# Substitutions in a minibinder against a GCN5-related N-acetyltransferase

The target is a GCN5-related N-acetyltransferase from Asticcacaulis.

Target sequence: MIRPATTADIAALTRIWEESVRAAYDFLSESDINFYRPYLLAGLMDGEVWVAEDDGAHAGFCVLAGDNTLAMLFIDPVHQRRGVGRALIAHACALRGPLIVEVNEQVTGNVTFYQKCGFAVTGRSDTDAAGNPYPIVFMAQ

Starting binder: MVRVVGPREEVNRKLVEKLRKYVEAGIDDPEDAEYLYRVIRTLAERFPVFREVYEEMKRRMAQ

Folding the sequences together gives this model.
């Protein structure tokens, strides 16, 4: 089930983000994680957040921004093989039409996952939006 | 991936206000409360502006 997030979800969604990042973003230091955490929290508190639930548990979430930007997509590692990411993308696409996304190139399988969801590469940057040396692939449906 | 929007100081200042309200409203799930406490502690260790909300959360966790 996919529903809007409420304030009560914030702690659980932050935990999903941290666990997901620690599992898949092995190039980030502890200092990097601490750098991004305030921006993650700001997005959860100010953004349009959709949570996927599975049997009362938080399975994942996404954050929508602007007209059609999928700003964040994170899946609880325990739920990764159940199609939660694809479901959240389909939900967001139903709301906003074709989406755009910025994808961390260094996360194994990340670009391929979005390609399977109908995204195509449109560009690349050597740095992320903060100027940190973590390459970003721009993709669009 | 986390979208970075705006200057760090402004992001942190706005976040402090929202975290204070969240802490004041209370967190029903004990596991969530414990996790949020650790998150706020980590923020306060790095950014002094979070120290007041950290002390408030710490006080509530002790009760």

The structures and binding effects described here, however plausible, are computed rather than measured.

## Helix 2 and the N-terminal loop

Trial 1. What happens to binding in the R46N variant?

Prediction: It likely goes up, and R46N joins the running best. On binder helix 2, arginine hydrogen-bonds to target S31 and rests against N34; asparagine keeps only the N34 contact. Binder L43 and F47 gain contacts with target R37 and P38, so a shorter side chain may let the helix settle better.

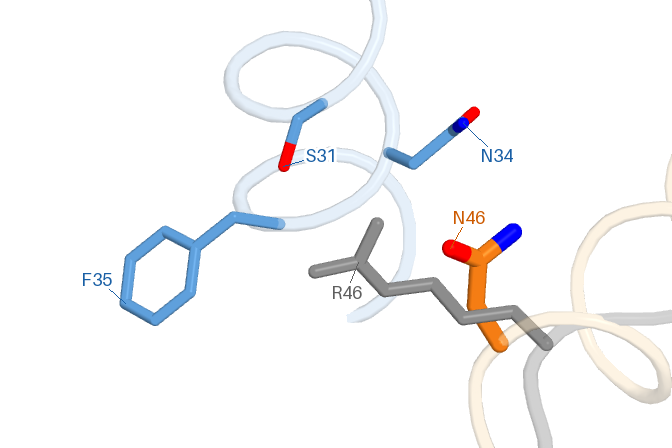
R46N near target S31, N34 and F35, with the old side chain gray, the new one orange and target residues blue. In every panel, a dashed line is a polar contact in that particular model; only those that persist from model to model count as bonds in the text.

Trial 2. What is the expected effect of R3M with D32I?

Prediction: They are expected to diminish binding greatly. Binder R3, in the N-terminal loop, forms a salt bridge with target E102, and binder D32 forms one with target R15. The variant cannot be placed reliably. Losing both charge pairs may contribute, though later trials show that neither is indispensable.

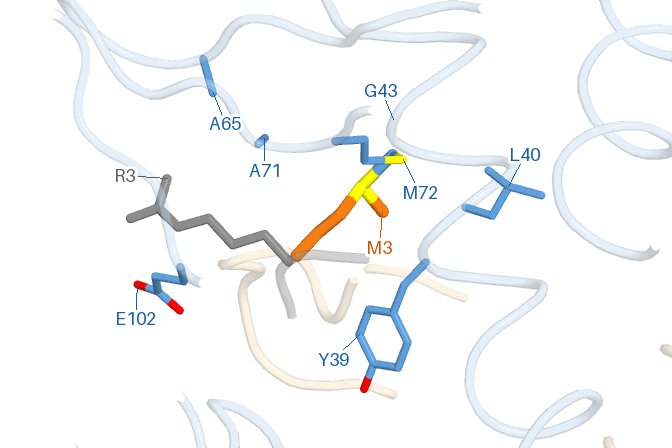
R3M near target A65, A71 and E102.

## The faces of both helices

Trial 3. Is the L19W, Y35E version a better binder than the running best?

Prediction: No, it is modelled as far poorer, with no dependable bound structure. Binder L19 touches target M45, while binder Y35 lies across target A11, T14 and R15 and hydrogen-bonds to E18. Tryptophan may be too bulky, and glutamate may repel E18; their effects cannot be separated.

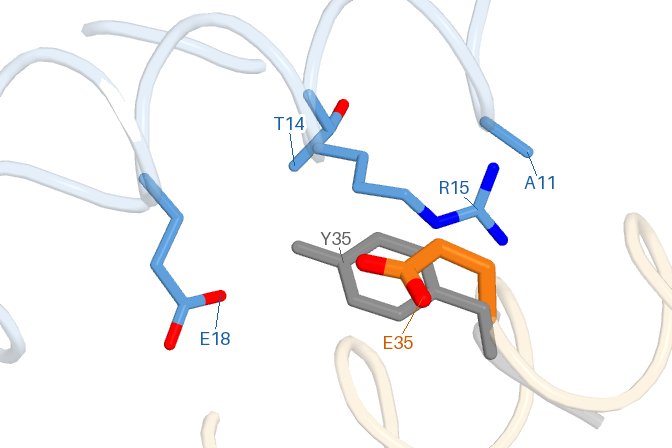
Y35E, laid onto the earlier design's pose, near target A11, T14, R15 and E18.

Trial 4. Do L15I and K18F give better affinity than the running best has?

Prediction: No, predicted affinity is about equal, and neither is kept. On helix 1, isoleucine preserves leucine's contacts with target P38 and L41. Phenylalanine gives up lysine's salt bridge to target D46 but reaches T7 and I10, while binder K14 takes over the bridge. Gains and losses plausibly cancel.

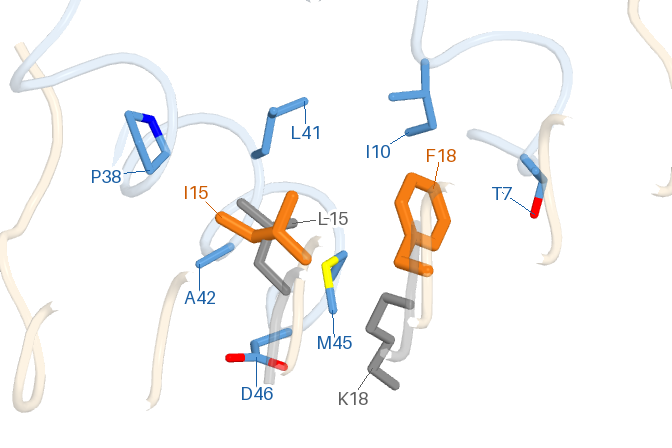
L15I and K18F near target T7, I10, P38, L41, M45 and D46.

Trial 5. Do L15F and Y35E disrupt association with the target?

Prediction: Yes, computed association is severely disrupted, and no credible complex emerges. Phenylalanine may crowd target P38 and L41, where leucine fits. Y35E again replaces a hydrogen-bonding ring with an acid beside target E18, making it the common suspect, though it is never tested alone.

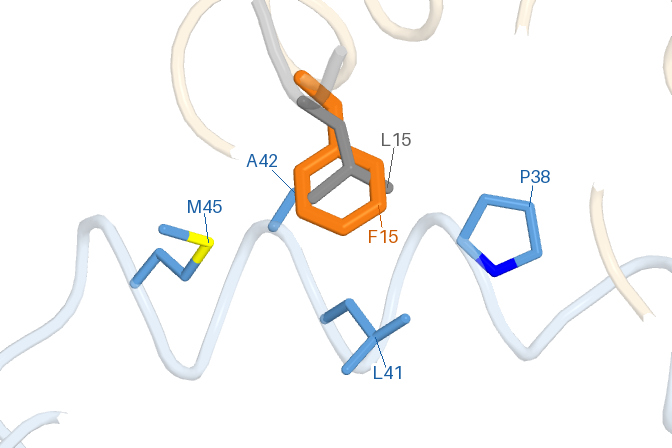
L15F near target P38, L41, A42 and M45.

Trial 6. What happens to binding with L19F alone?

Prediction: It likely drops sharply. Leucine touches target M45; phenylalanine touches both M45 and L41, but binder R3 and L43 lose contacts with target A71 and R37. The larger ring may shift the binder, which would also fit the result involving L19W.

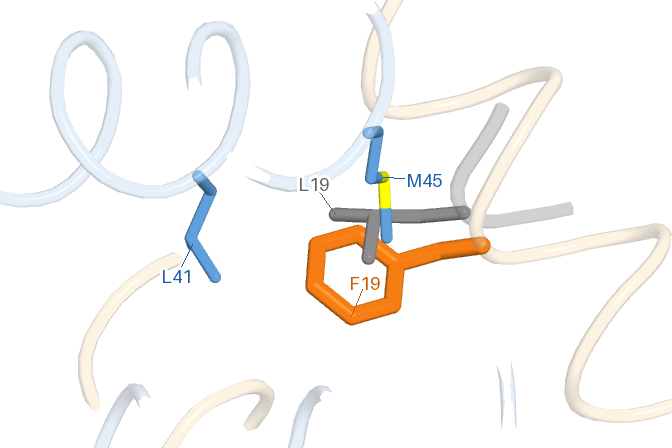
L19F near target L41 and M45.

Trial 7. What effect should V39H have on binding?

Prediction: It is expected to weaken binding greatly. Binder V39, on helix 2, only grazes target T14, R37 and L41, yet the histidine variant has no trustworthy placement. A polar ring may be hard to accommodate between these helices.

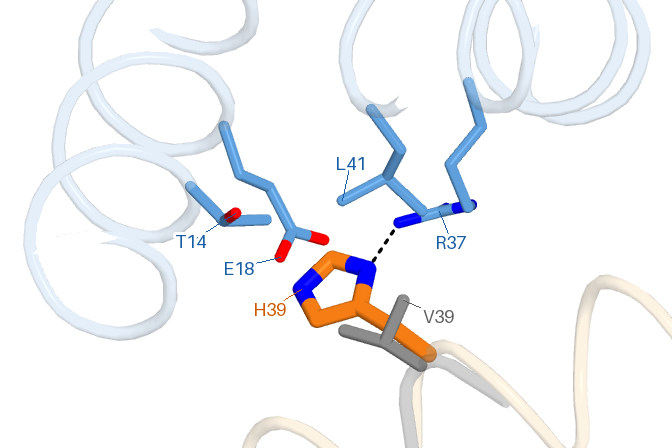
V39H near target T14, E18, R37 and L41.

Trial 8. Is the N46L version a better binder than the running best?

Prediction: No, it is predicted to be poorer. Leucine touches target N34 as asparagine does, but binder L43 and F47 lose the contacts gained in trial 1. Since asparagine beats both arginine and leucine, this polar edge seems to suit a small polar side chain.

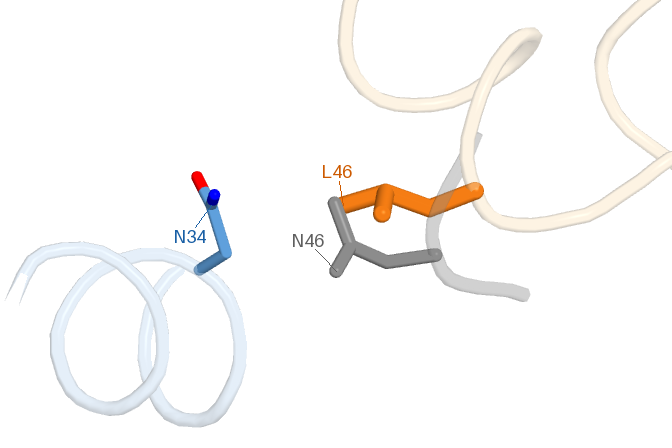
N46L beside target N34.

Trial 9. Do L15S and V39F improve affinity over the running best?

Prediction: No, modelled affinity is poorer. Serine keeps leucine's contact with target L41 but loses P38. Phenylalanine presses against target T14, R37 and L40, where valine makes little contact. The added packing may fail to offset the smaller residue on helix 1, or may itself be unfavorable.

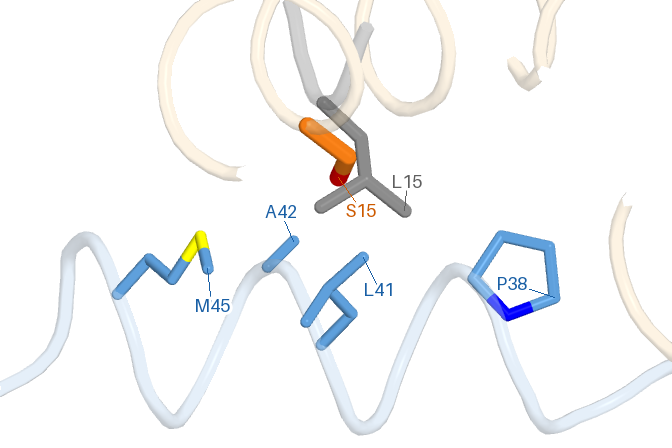
L15S near target P38, L41, A42 and M45.

## The start of helix 1 and the middle of the interface

Trial 10. Does R8P disrupt association with the target?

Prediction: No, association is predicted to be strongly promoted, and R8P joins the running best. Both side chains touch target F35. Binder V4, N12 and L36 gain contacts with target A129, P38 and A11, respectively, although binder D32 loses its salt bridge. Proline often suits a helix's first turn and may steady this end of helix 1.

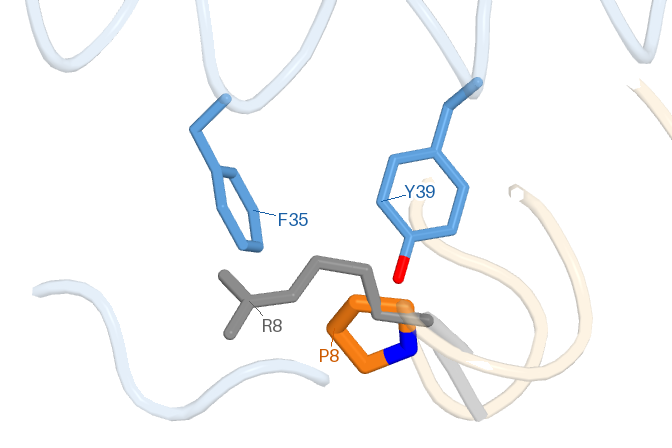
R8P near target F35 and Y39.

Trial 11. What happens to binding in the V39A variant?

Prediction: It likely falls steeply. Valine brushes target T14, R37 and L41, and alanine only R37, a difference that hardly explains the result. Binder V4, P8 and L36 also lose contacts, so valine may act as a spacer that positions the binder.

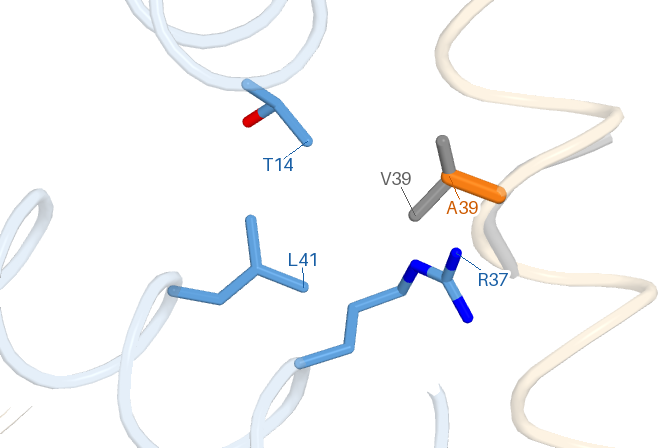
V39A near target T14, R37 and L41.

Trial 12. What is the expected effect of K18F with L43P?

Prediction: Binding is expected to diminish greatly, and the bound arrangement is uncertain. Binder K18 pairs with target D46, and binder L43 sits against target R37 and P38. Because K18F is tolerated alongside L15I, the likelier cause is proline distorting helix 2, where it removes a backbone hydrogen-bond donor.

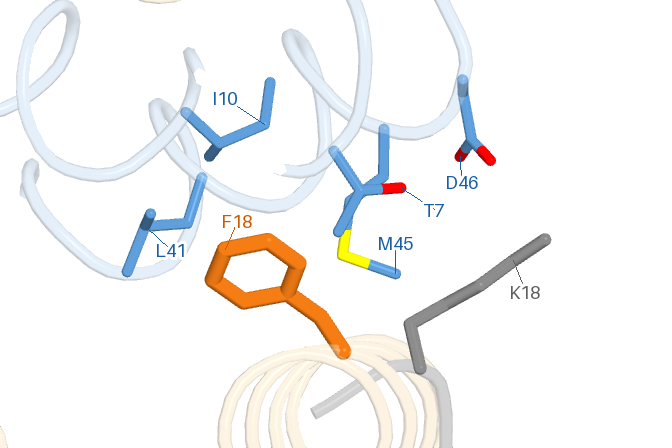
K18F near target T7, I10, M45 and D46.

Trial 13. Does L43F make a better binder than the running best?

Prediction: No, it is computed to be much poorer. Phenylalanine keeps leucine's contacts with target R37 and P38 and adds L41, but binder P8, N12 and L36 lose theirs. As with L19F, extra bulk may gain local contact at the expense of overall fit.

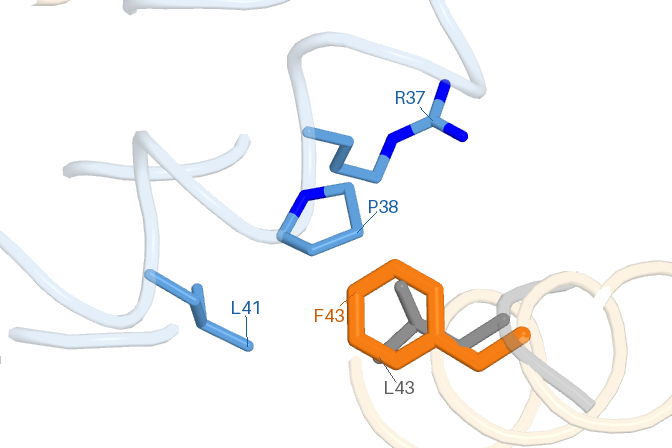
L43F near target R37, P38 and L41.

Trial 14. Do V11W and Y35D give better affinity than the running best has?

Prediction: No, predicted affinity is far poorer, with no reliable complex. Tryptophan may overfill valine's place against target P38 and Y39. Aspartate, like glutamate earlier, removes the tyrosine ring and puts negative charge near target E18. Either substitution could be responsible.

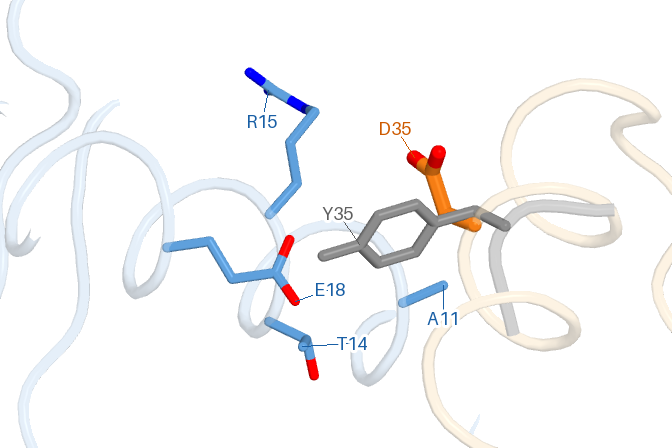
Y35D near target A11, T14, R15 and E18.

## The N-terminus and helix 1

Trial 15. Do M1L and Y22L disrupt association with the target?

Prediction: No, modelled association is promoted, and both join the running best. Binder M1 makes only a backbone hydrogen bond with target Y25. Leucine instead makes backbone hydrogen bonds with target W17 and N104 and nestles among W17, V21, Y25, L28 and Y36. Binder L22 keeps tyrosine's contact with target M45 but loses I10 and the hydrogen bond to T7's backbone, and binder R3 loses its salt bridge. Filling the hydrophobic pocket plausibly drives the gain, though neither substitution is isolated.

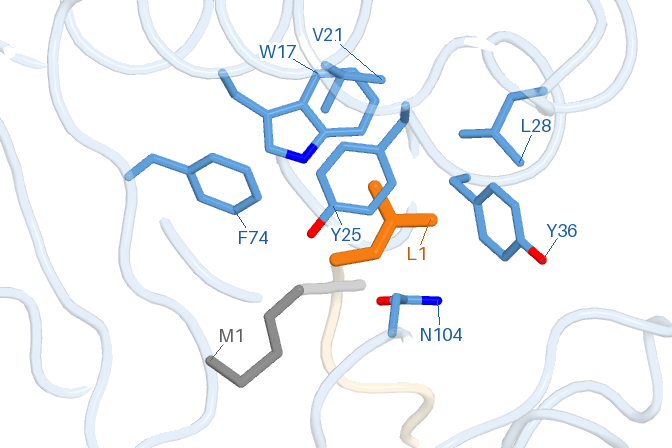
M1L among target W17, V21, Y25, L28, Y36 and N104.

Trial 16. What happens to binding in the V11M variant?

Prediction: It likely goes down. Valine touches target Y39, and methionine adds P38 and A42. However, binder G6 loses its backbone hydrogen bond with target Y39. A longer side chain may displace the neighboring loop, consistent with the result involving V11W.

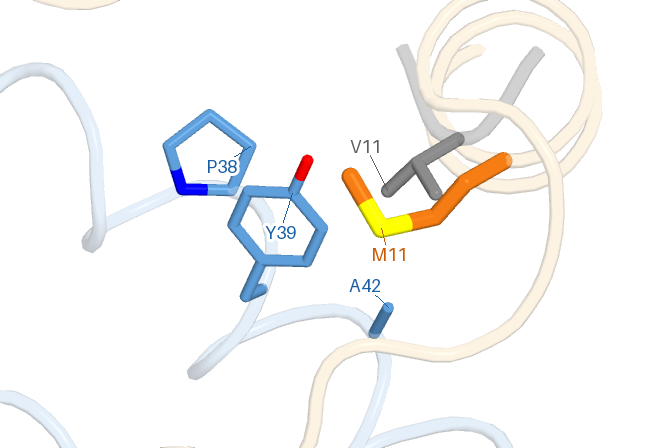
V11M near target P38, Y39 and A42.

## The whole interface

The overall best design carries M1L, R8P, Y22L and R46N and is predicted to bind far better than the start.

Final binder: LVRVVGPPEEVNRKLVEKLRKLVEAGIDDPEDAEYLYRVIRTLAENFPVFREVYEEMKRRMAQ

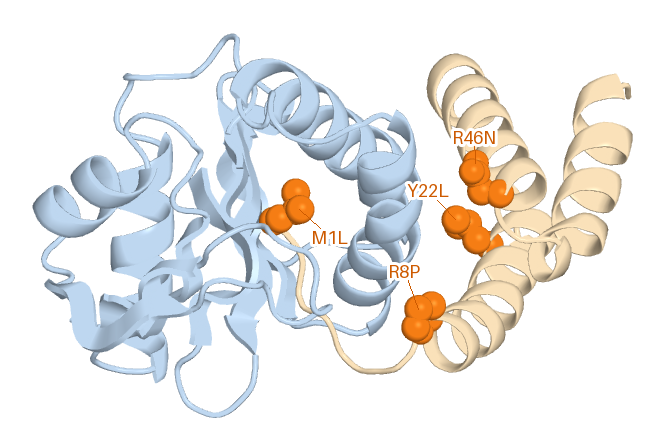
The final complex, with the target pale blue, the binder pale orange and side chains that differ from the start as orange spheres.

The predictions favor a hydrophobic N-terminal loop, with binder L1 and V2 against target W17 and Y36, and binder V4 against target Y39. On helix 1, they favor proline at position 8 and modest aliphatic side chains at 11, 15 and 19, facing the target from P38 to M45, with a lysine available for target D46.

On helix 2, they favor tyrosine at position 35 beside target E18, valine at 39, leucine at 43 against target R37 and P38, and a small polar residue at 46. They argue against aromatic bulk at 19 or 43, methionine at 11, and alanine or histidine at 39. Acids at 35 and proline at 43 also look best avoided, though that evidence comes only from paired substitutions.